# Tuning a nanobody against a UPF0033 domain

The target was a UPF0033 domain-containing protein from Alphaproteobacteria, possibly just one domain of the full protein.

Target sequence: MSEETLDCIGLLCPLPVLRARKRLLALPAGTILAVQASDPMAAIDLPHFCAEAGHDFLGELQGAGFTTYRIRRNAT

Starting nanobody (VHH): QVQLVESGGGSAQPGGSLRLSCAVSGSTSNIYYAGWFRQAPGKQRELVARIYRIYDATNYADSVKGRFTISRDNGWNTVYLQSNSLKPEDSAVYYCNVFRIYGDGYDYDEYWGQGTQVTVSS

Predicted starting complex, target first:
């Protein structure tokens, strides 16, 4: 299972979404992108982006001062 | 293009209230969020409040939670900051801010007003 990390700590929304959108286009289908973000609005922004773009939102995991949001690039 | 004009600043006593308004001219259909930042002399500009198109979600700095309320009209032509229970540490230049996303999510721009002074006497 392939997983890559995207560091968005310190960035205000919507910047984590904008960066995730760009990175996911460059990744193979089925790849998991782990987005690290500290802006609490990312908990709303990233799932909404996944629903709009058709990616799978796999969940979130709390870290020290940030949250990791896991997204699986859709098959298309 | 978008232009932002703030109003409603001025002087207040501690415990007082001010209602800031931000008039947004130009295209509002692509607004992702609108918000207020502030900057006191010698300090960095800091977030005060934001309101997002997504669910009208709001986000506040800890220092203003429970005292300030951000809102907007239906067309995003005016964004408001109701600033209650004012303290001397709230004194700053307050800037309206708009972030737009367009081009199928690949293009964005950000606009700032000229600022309005809020002064709370000590």

The target's site combined loop residues Leu12, Cys13, Pro14 and Asp39 with helical residues Leu15, Val17, Leu18, Arg21, Leu25, Pro40, Met41, Ile44, Asp45 and His48. Numbering runs sequentially along each chain, without an antibody scheme.

All structures and binding effects here were computed, and none was tested experimentally. Each trial made one substitution in the baseline, meaning the best nanobody up to that point.

## Trial 1: p.Tyr52Phe

Tyr52, in CDR2, lay against the target's Cys13 and Met41. Removing its hydroxyl was predicted to be beneficial, and this became the baseline. Phe kept both partners, although binder Arg50 stopped packing against target Leu12 and binder Ala57 left Met41. A purely nonpolar ring probably suited these sulfur-containing neighbors better.

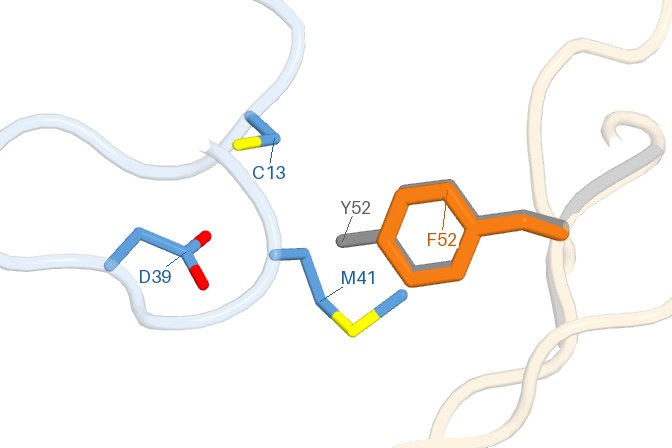
p.Tyr52Phe beside Cys13, Asp39 and Met41, with the old side chain gray, the new one orange and target residues blue. These views use one predicted model apiece and draw its polar contacts as dashes; the text counts only contacts that most of the models share.

## Trial 2: p.Phe99Lys

In CDR3, Phe99 touched target Pro14 and Leu18. The substitution was predicted to be neutral and was not kept. Lys reached only Pro14, where binder Tyr108 gained contact and Tyr33 lost it. The lysine's aliphatic stem and the neighboring Tyr108 may have compensated for the missing ring.

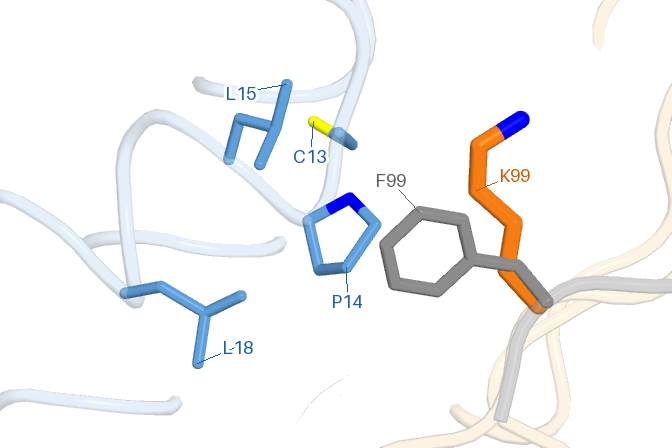
p.Phe99Lys with target Cys13, Pro14, Leu15 and Leu18.

## Trial 3: p.Arg50Lys

Arg50 of CDR2 formed a salt bridge with target Asp39. With Lys, predicted binding was much weaker, so the baseline stood. The complex could not be modeled reliably, leaving no contacts to interpret. Keeping the positive charge was apparently not enough.

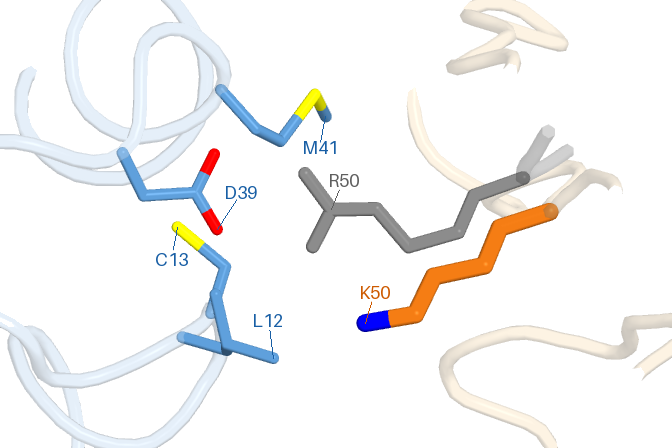
p.Arg50Lys with target Leu12, Cys13, Asp39 and Met41.

## Trial 4: p.Phe52Arg

Phe52 rested on target Cys13 and Met41. The predicted effect of Arg was strongly negative, and Phe stayed. No dependable binding arrangement emerged, but burying a charge against this nonpolar patch would plausibly be costly.

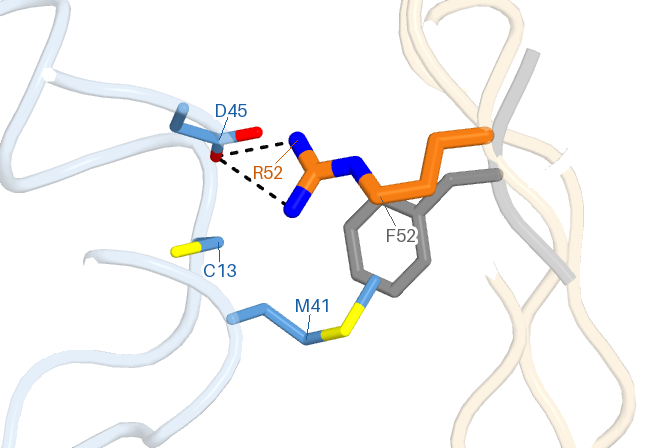
p.Phe52Arg with target Cys13, Met41 and Asp45.

## Trial 5: p.Ile101Val

Ile101, in CDR3, contacted target Pro14 and Leu18. The Val variant was predicted to bind much more tightly and became the baseline. Val touched only Leu18, while binder Ile54 gained contact with target Asp45. Trimming a methyl group may have let the surfaces settle together, though the contacts alone did not explain so large a gain.

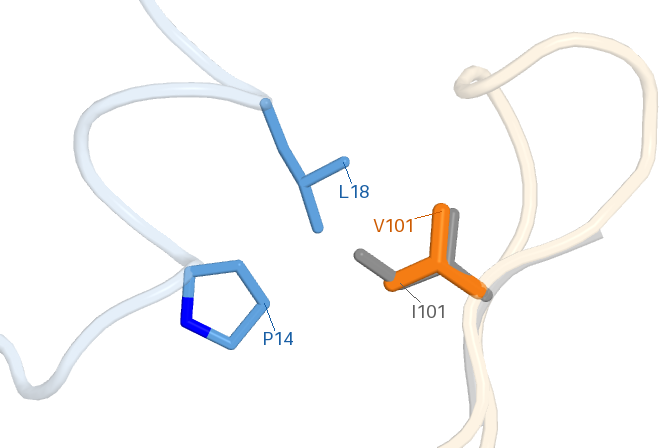
p.Ile101Val with target Pro14 and Leu18.

## Trial 6: p.Gly105Tyr

The backbone of CDR3 Gly105 hydrogen-bonded to target Arg21. Tyr was predicted to diminish binding and was dropped. Its ring reached target Val17, Leu18 and Phe49, and binder Asp104 took over the backbone bond. However, binder Phe99 and Val101 lost Leu18, and Tyr106 lost target Leu25. The added bulk seemed to win contacts by displacing existing ones.

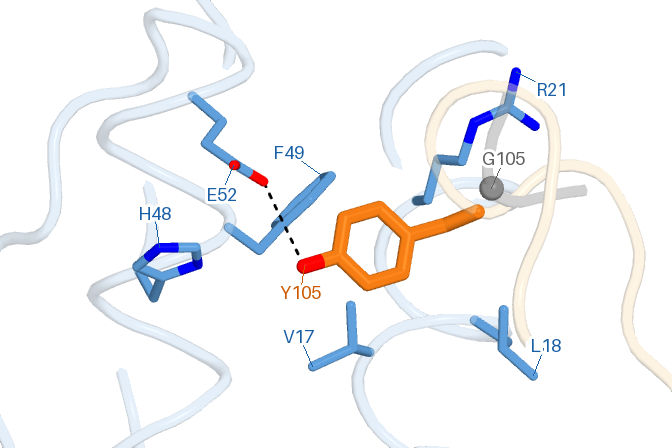
p.Gly105Tyr with target Val17, Leu18, Arg21, His48, Phe49 and Glu52.

## Trial 7: p.Tyr32Phe

Tyr32 in CDR1 leaned on target Pro14 and hydrogen-bonded to Asp45. This substitution was predicted to be deleterious, so Tyr remained. Phe touched the target's Cys13, Pro14 and Asp45 without the hydrogen bond, and binder Phe52 lost Cys13. Unlike the hydroxyl at position 52, this one probably paid its way by satisfying a carboxylate.

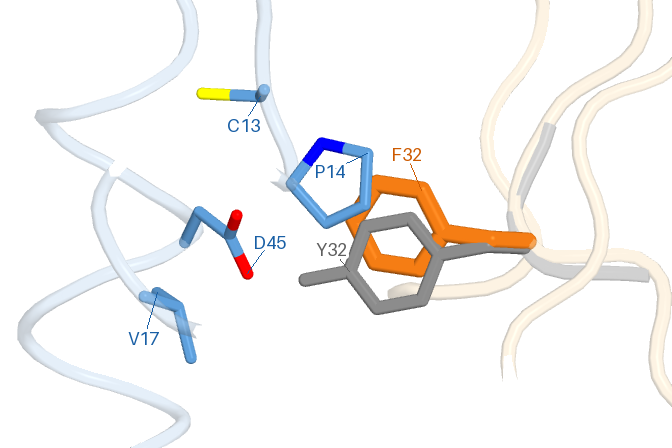
p.Tyr32Phe with target Cys13, Pro14, Val17 and Asp45.

## Trial 8: p.Phe52Tyr

This trial restored the original residue where Phe52 met target Cys13 and Met41, now alongside binder Val101. Predicted binding was much weaker, and the baseline held. Tyr kept both partners, while packing against target Asp45 passed from binder Ile54 to Tyr32. The direction agreed with trial 1, again suggesting a poorly accommodated hydroxyl.

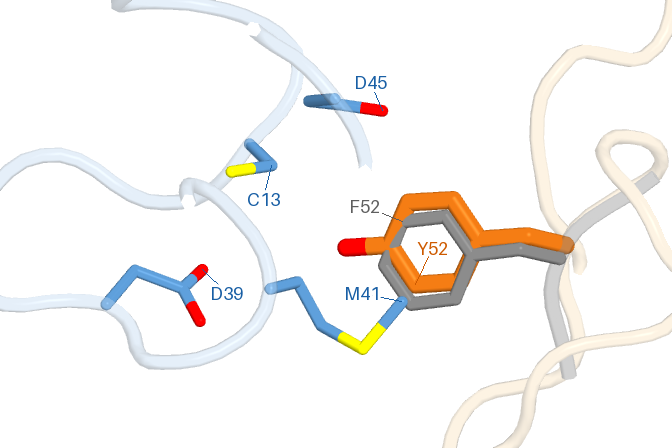
p.Phe52Tyr with target Cys13, Asp39, Met41 and Asp45.

## Trial 9: p.Phe52Ile

Here a branched aliphatic side chain replaced the ring lying on target Cys13 and Met41. The variant was predicted to bind far more weakly and was discarded. Ile retained only Met41. Among other shifts, binder Phe99 lost target Leu18 and Gly105 lost its bond to target Arg21. The position appeared to need a flat ring as well as hydrophobicity.

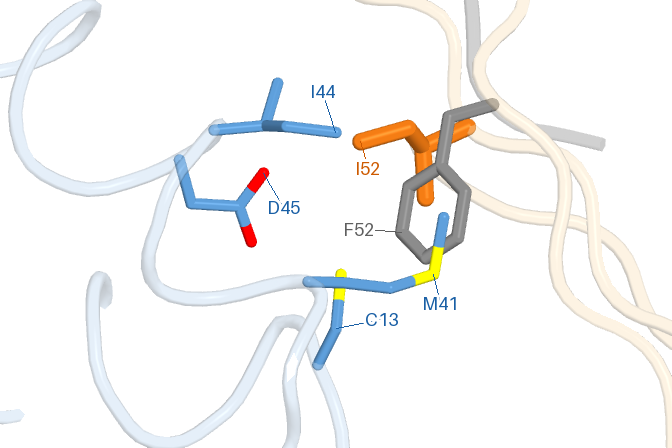
p.Phe52Ile with target Cys13, Met41, Ile44 and Asp45.

## Trial 10: p.Thr58Trp

Thr58, in CDR2, only grazed target Met41. The predicted effect was negative, and Thr was retained. Trp was just as peripheral, while binder Tyr55 gained packing and a hydrogen bond with target Asp45, and Ile54 lost that residue. These changes did not clearly explain the decline, though the loop may have shifted.

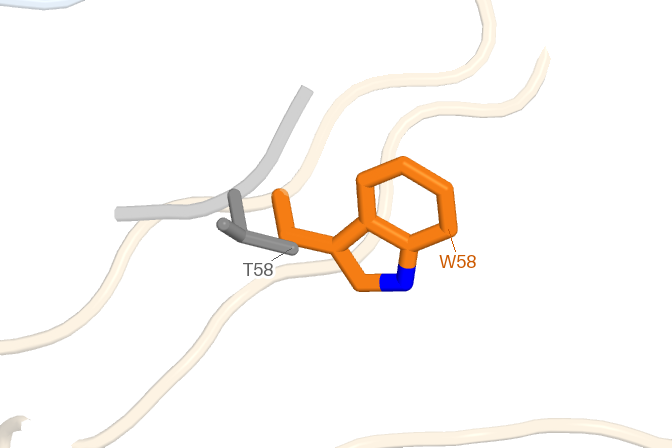
p.Thr58Trp, with no target residue near enough to be drawn.

## Trial 11: p.Tyr106Val

Tyr106 of CDR3 lay across target Arg21 and Leu25. Val was predicted to diminish binding, leaving the baseline unchanged. It made no consistent contact with the target, probably because it was too short to cover the arginine's stem and the leucine.

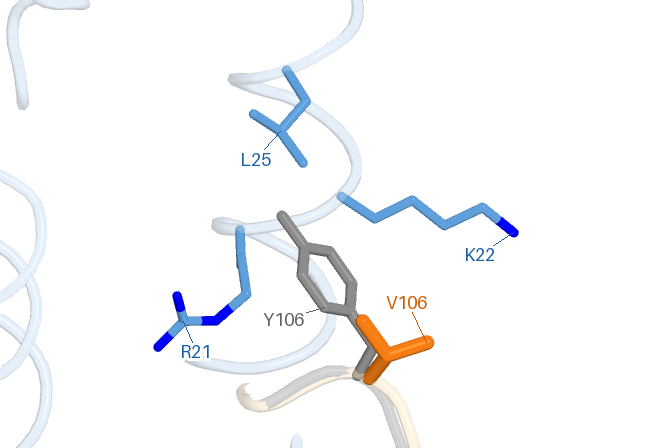
p.Tyr106Val with target Arg21, Lys22 and Leu25.

## Trial 12: p.Tyr33Arg

Tyr33, in CDR1, sat against target Pro14. Arg was predicted to boost binding and was carried into the baseline. It traded that packing for a hydrogen bond to the backbone of target Cys13. A long donor likely suited an available carbonyl in this loop, while binder Tyr32 and Phe99 still covered Pro14.

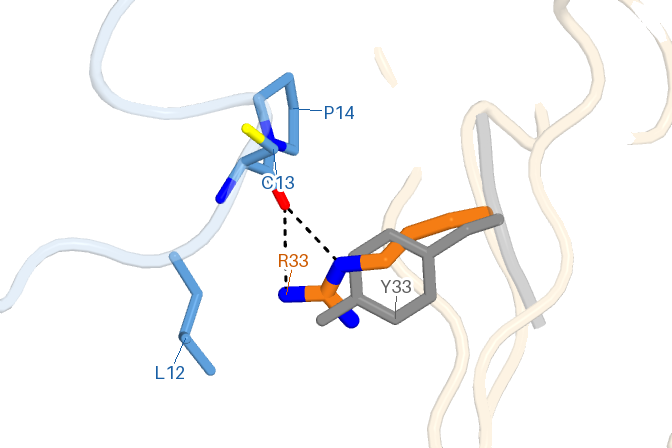
p.Tyr33Arg with target Leu12, Cys13 and Pro14.

## Trial 13: p.Tyr106Ser

A small polar residue replaced the ring that covered target Arg21 and Leu25. This was predicted to be deleterious and was not adopted. Ser found no lasting partner, and the backbone bond to Arg21 moved from binder Gly105 to Asp104. As with Val, lost reach was the likely cause.

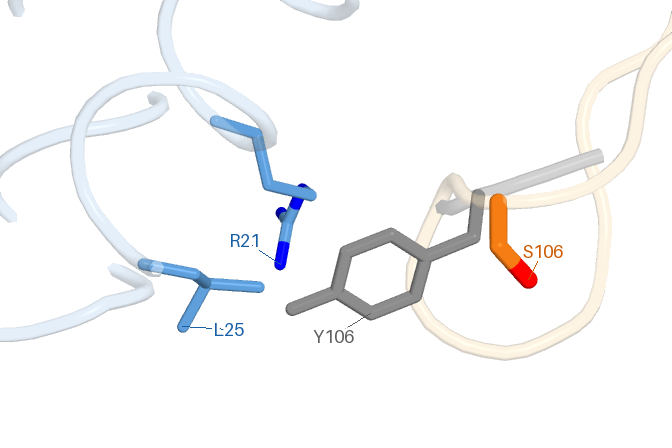
p.Tyr106Ser with target Arg21 and Leu25.

## Trial 14: p.Ile54Tyr

Ile54 in CDR2 touched target His48. With Tyr, the nanobody was predicted to bind much more weakly, so Ile stayed. The ring contacted target Ile44, Asp45 and His48 and hydrogen-bonded to Asp45, but binder Tyr55 lost Ile44. Crowding may have outweighed the additions, although the contacts did not account for the size of the drop.

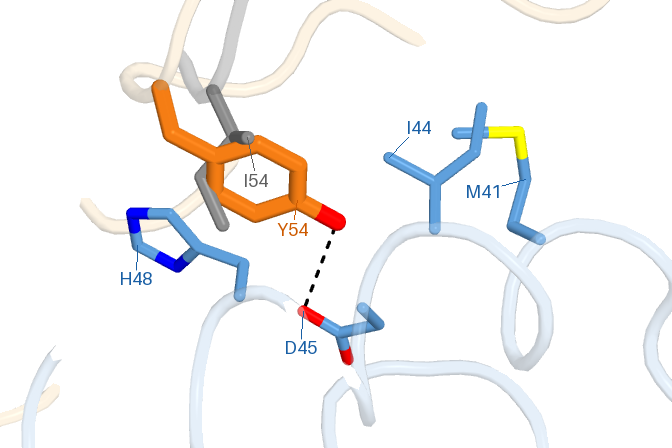
p.Ile54Tyr with target Met41, Ile44, Asp45 and His48.

## Trial 15: p.Arg50Ser

This trial shortened the side chain that paired with target Asp39. Predicted binding was weaker, and Arg was kept. Ser had no stable target contact; binder Leu47 picked up target Leu12, and Tyr55 lost target His48. The missing salt bridge probably contributed, but could not explain why Lys had fared worse.

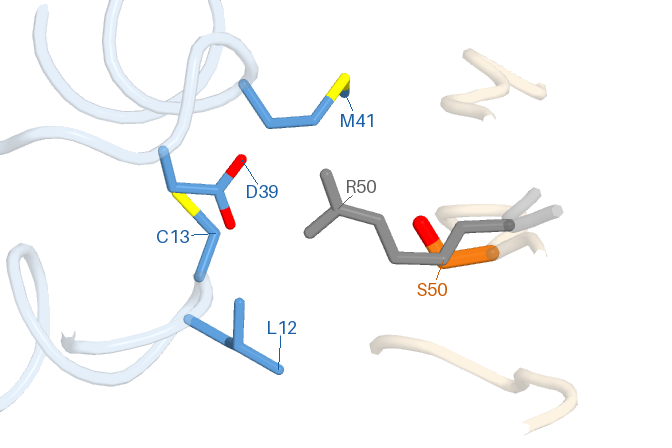
p.Arg50Ser with target Leu12, Cys13, Asp39 and Met41.

## Trial 16: p.Gly105Pro

Gly105 supplied a backbone hydrogen bond to target Arg21. Pro was predicted to be strongly deleterious and was set aside. It scarcely reached Arg21, and binder Tyr106 moved from target Leu25 to Leu18. Since Tyr here had also cost the Leu25 contact, the loop probably depended on glycine's small size and backbone freedom.

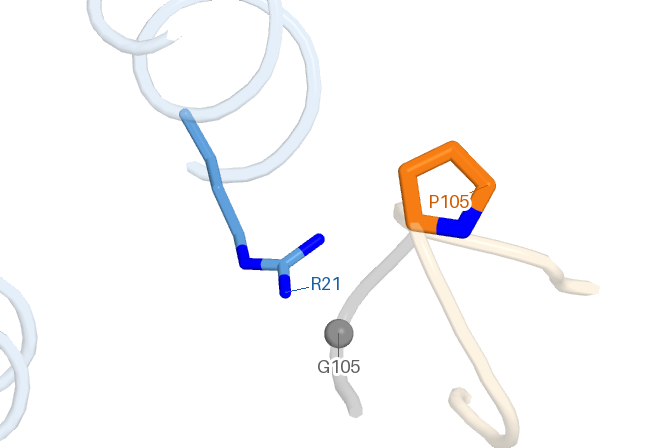
p.Gly105Pro with target Arg21, the old binder superposed on the new pose.

## Trial 17: p.Arg50Gly

Here the side chain bridging to target Asp39 was removed entirely. The predicted effect was negative, so the baseline remained. Gly held no persistent target contact, and binder Ala57 replaced Asn59 against target Met41. Together with Ser and Lys, this suggested that arginine's reach and guanidinium geometry mattered beyond its charge.

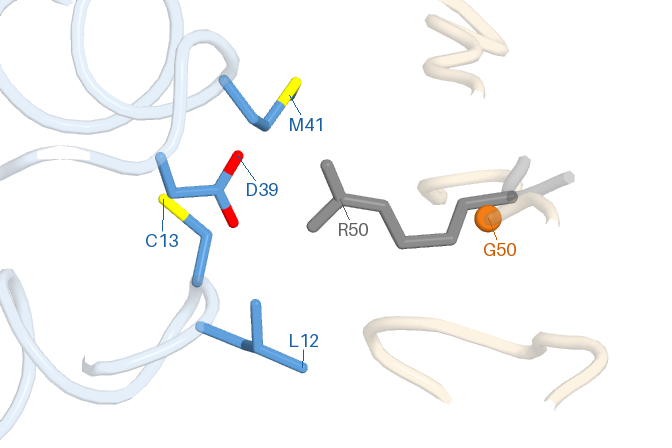
p.Arg50Gly with target Leu12, Cys13, Asp39 and Met41.

## The resulting design

The best design carried p.Tyr33Arg + p.Tyr52Phe + p.Ile101Val. It was predicted to bind much more tightly than the starting nanobody, and its interface was modeled with confidence.

Final sequence: QVQLVESGGGSAQPGGSLRLSCAVSGSTSNIYRAGWFRQAPGKQRELVARIFRIYDATNYADSVKGRFTISRDNGWNTVYLQSNSLKPEDSAVYYCNVFRVYGDGYDYDEYWGQGTQVTVSS

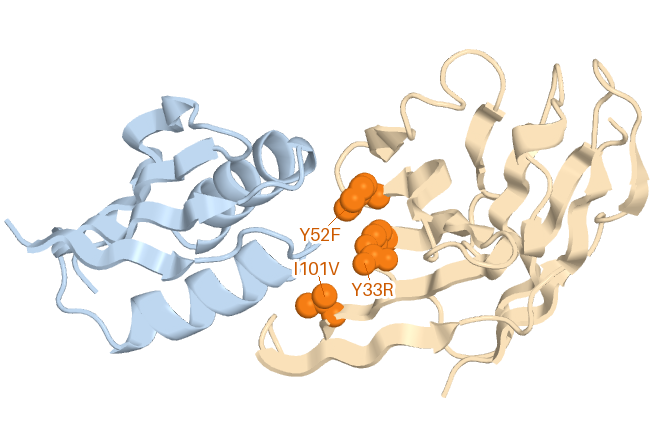
The whole final complex, with the target pale blue, the binder pale orange and side chains that differ from the start as orange spheres.

## What this target wants from a binder

The predictions favored specific polar partners around a nonpolar center. Binder Arg50 paired with target Asp39, the Tyr32 hydroxyl with target Asp45, and Arg33 with the target's Cys13 backbone. Gly105 offered its own backbone to target Arg21.

For packing, they favored Phe at binder position 52 over target Cys13 and Met41, compact Val101 against target Leu18, Ile54 against target His48, and a large ring at 106 across target Arg21 and Leu25. Position 99, near target Pro14 and Leu18, tolerated Lys as well as Phe. The binder's Phe37, Tyr55, Asn59 and Tyr108 completed the interface but were never varied.

The predictions argued against a hydroxyl, charge or branched chain at binder position 52, replacing Arg50 even with Lys, removing the Tyr32 hydroxyl, shrinking Tyr106, or giving up Gly105. Larger rings at 54 and 58 were also disfavored. Extra contacts were a poor guide to predicted binding, especially when they came at a neighbor's expense.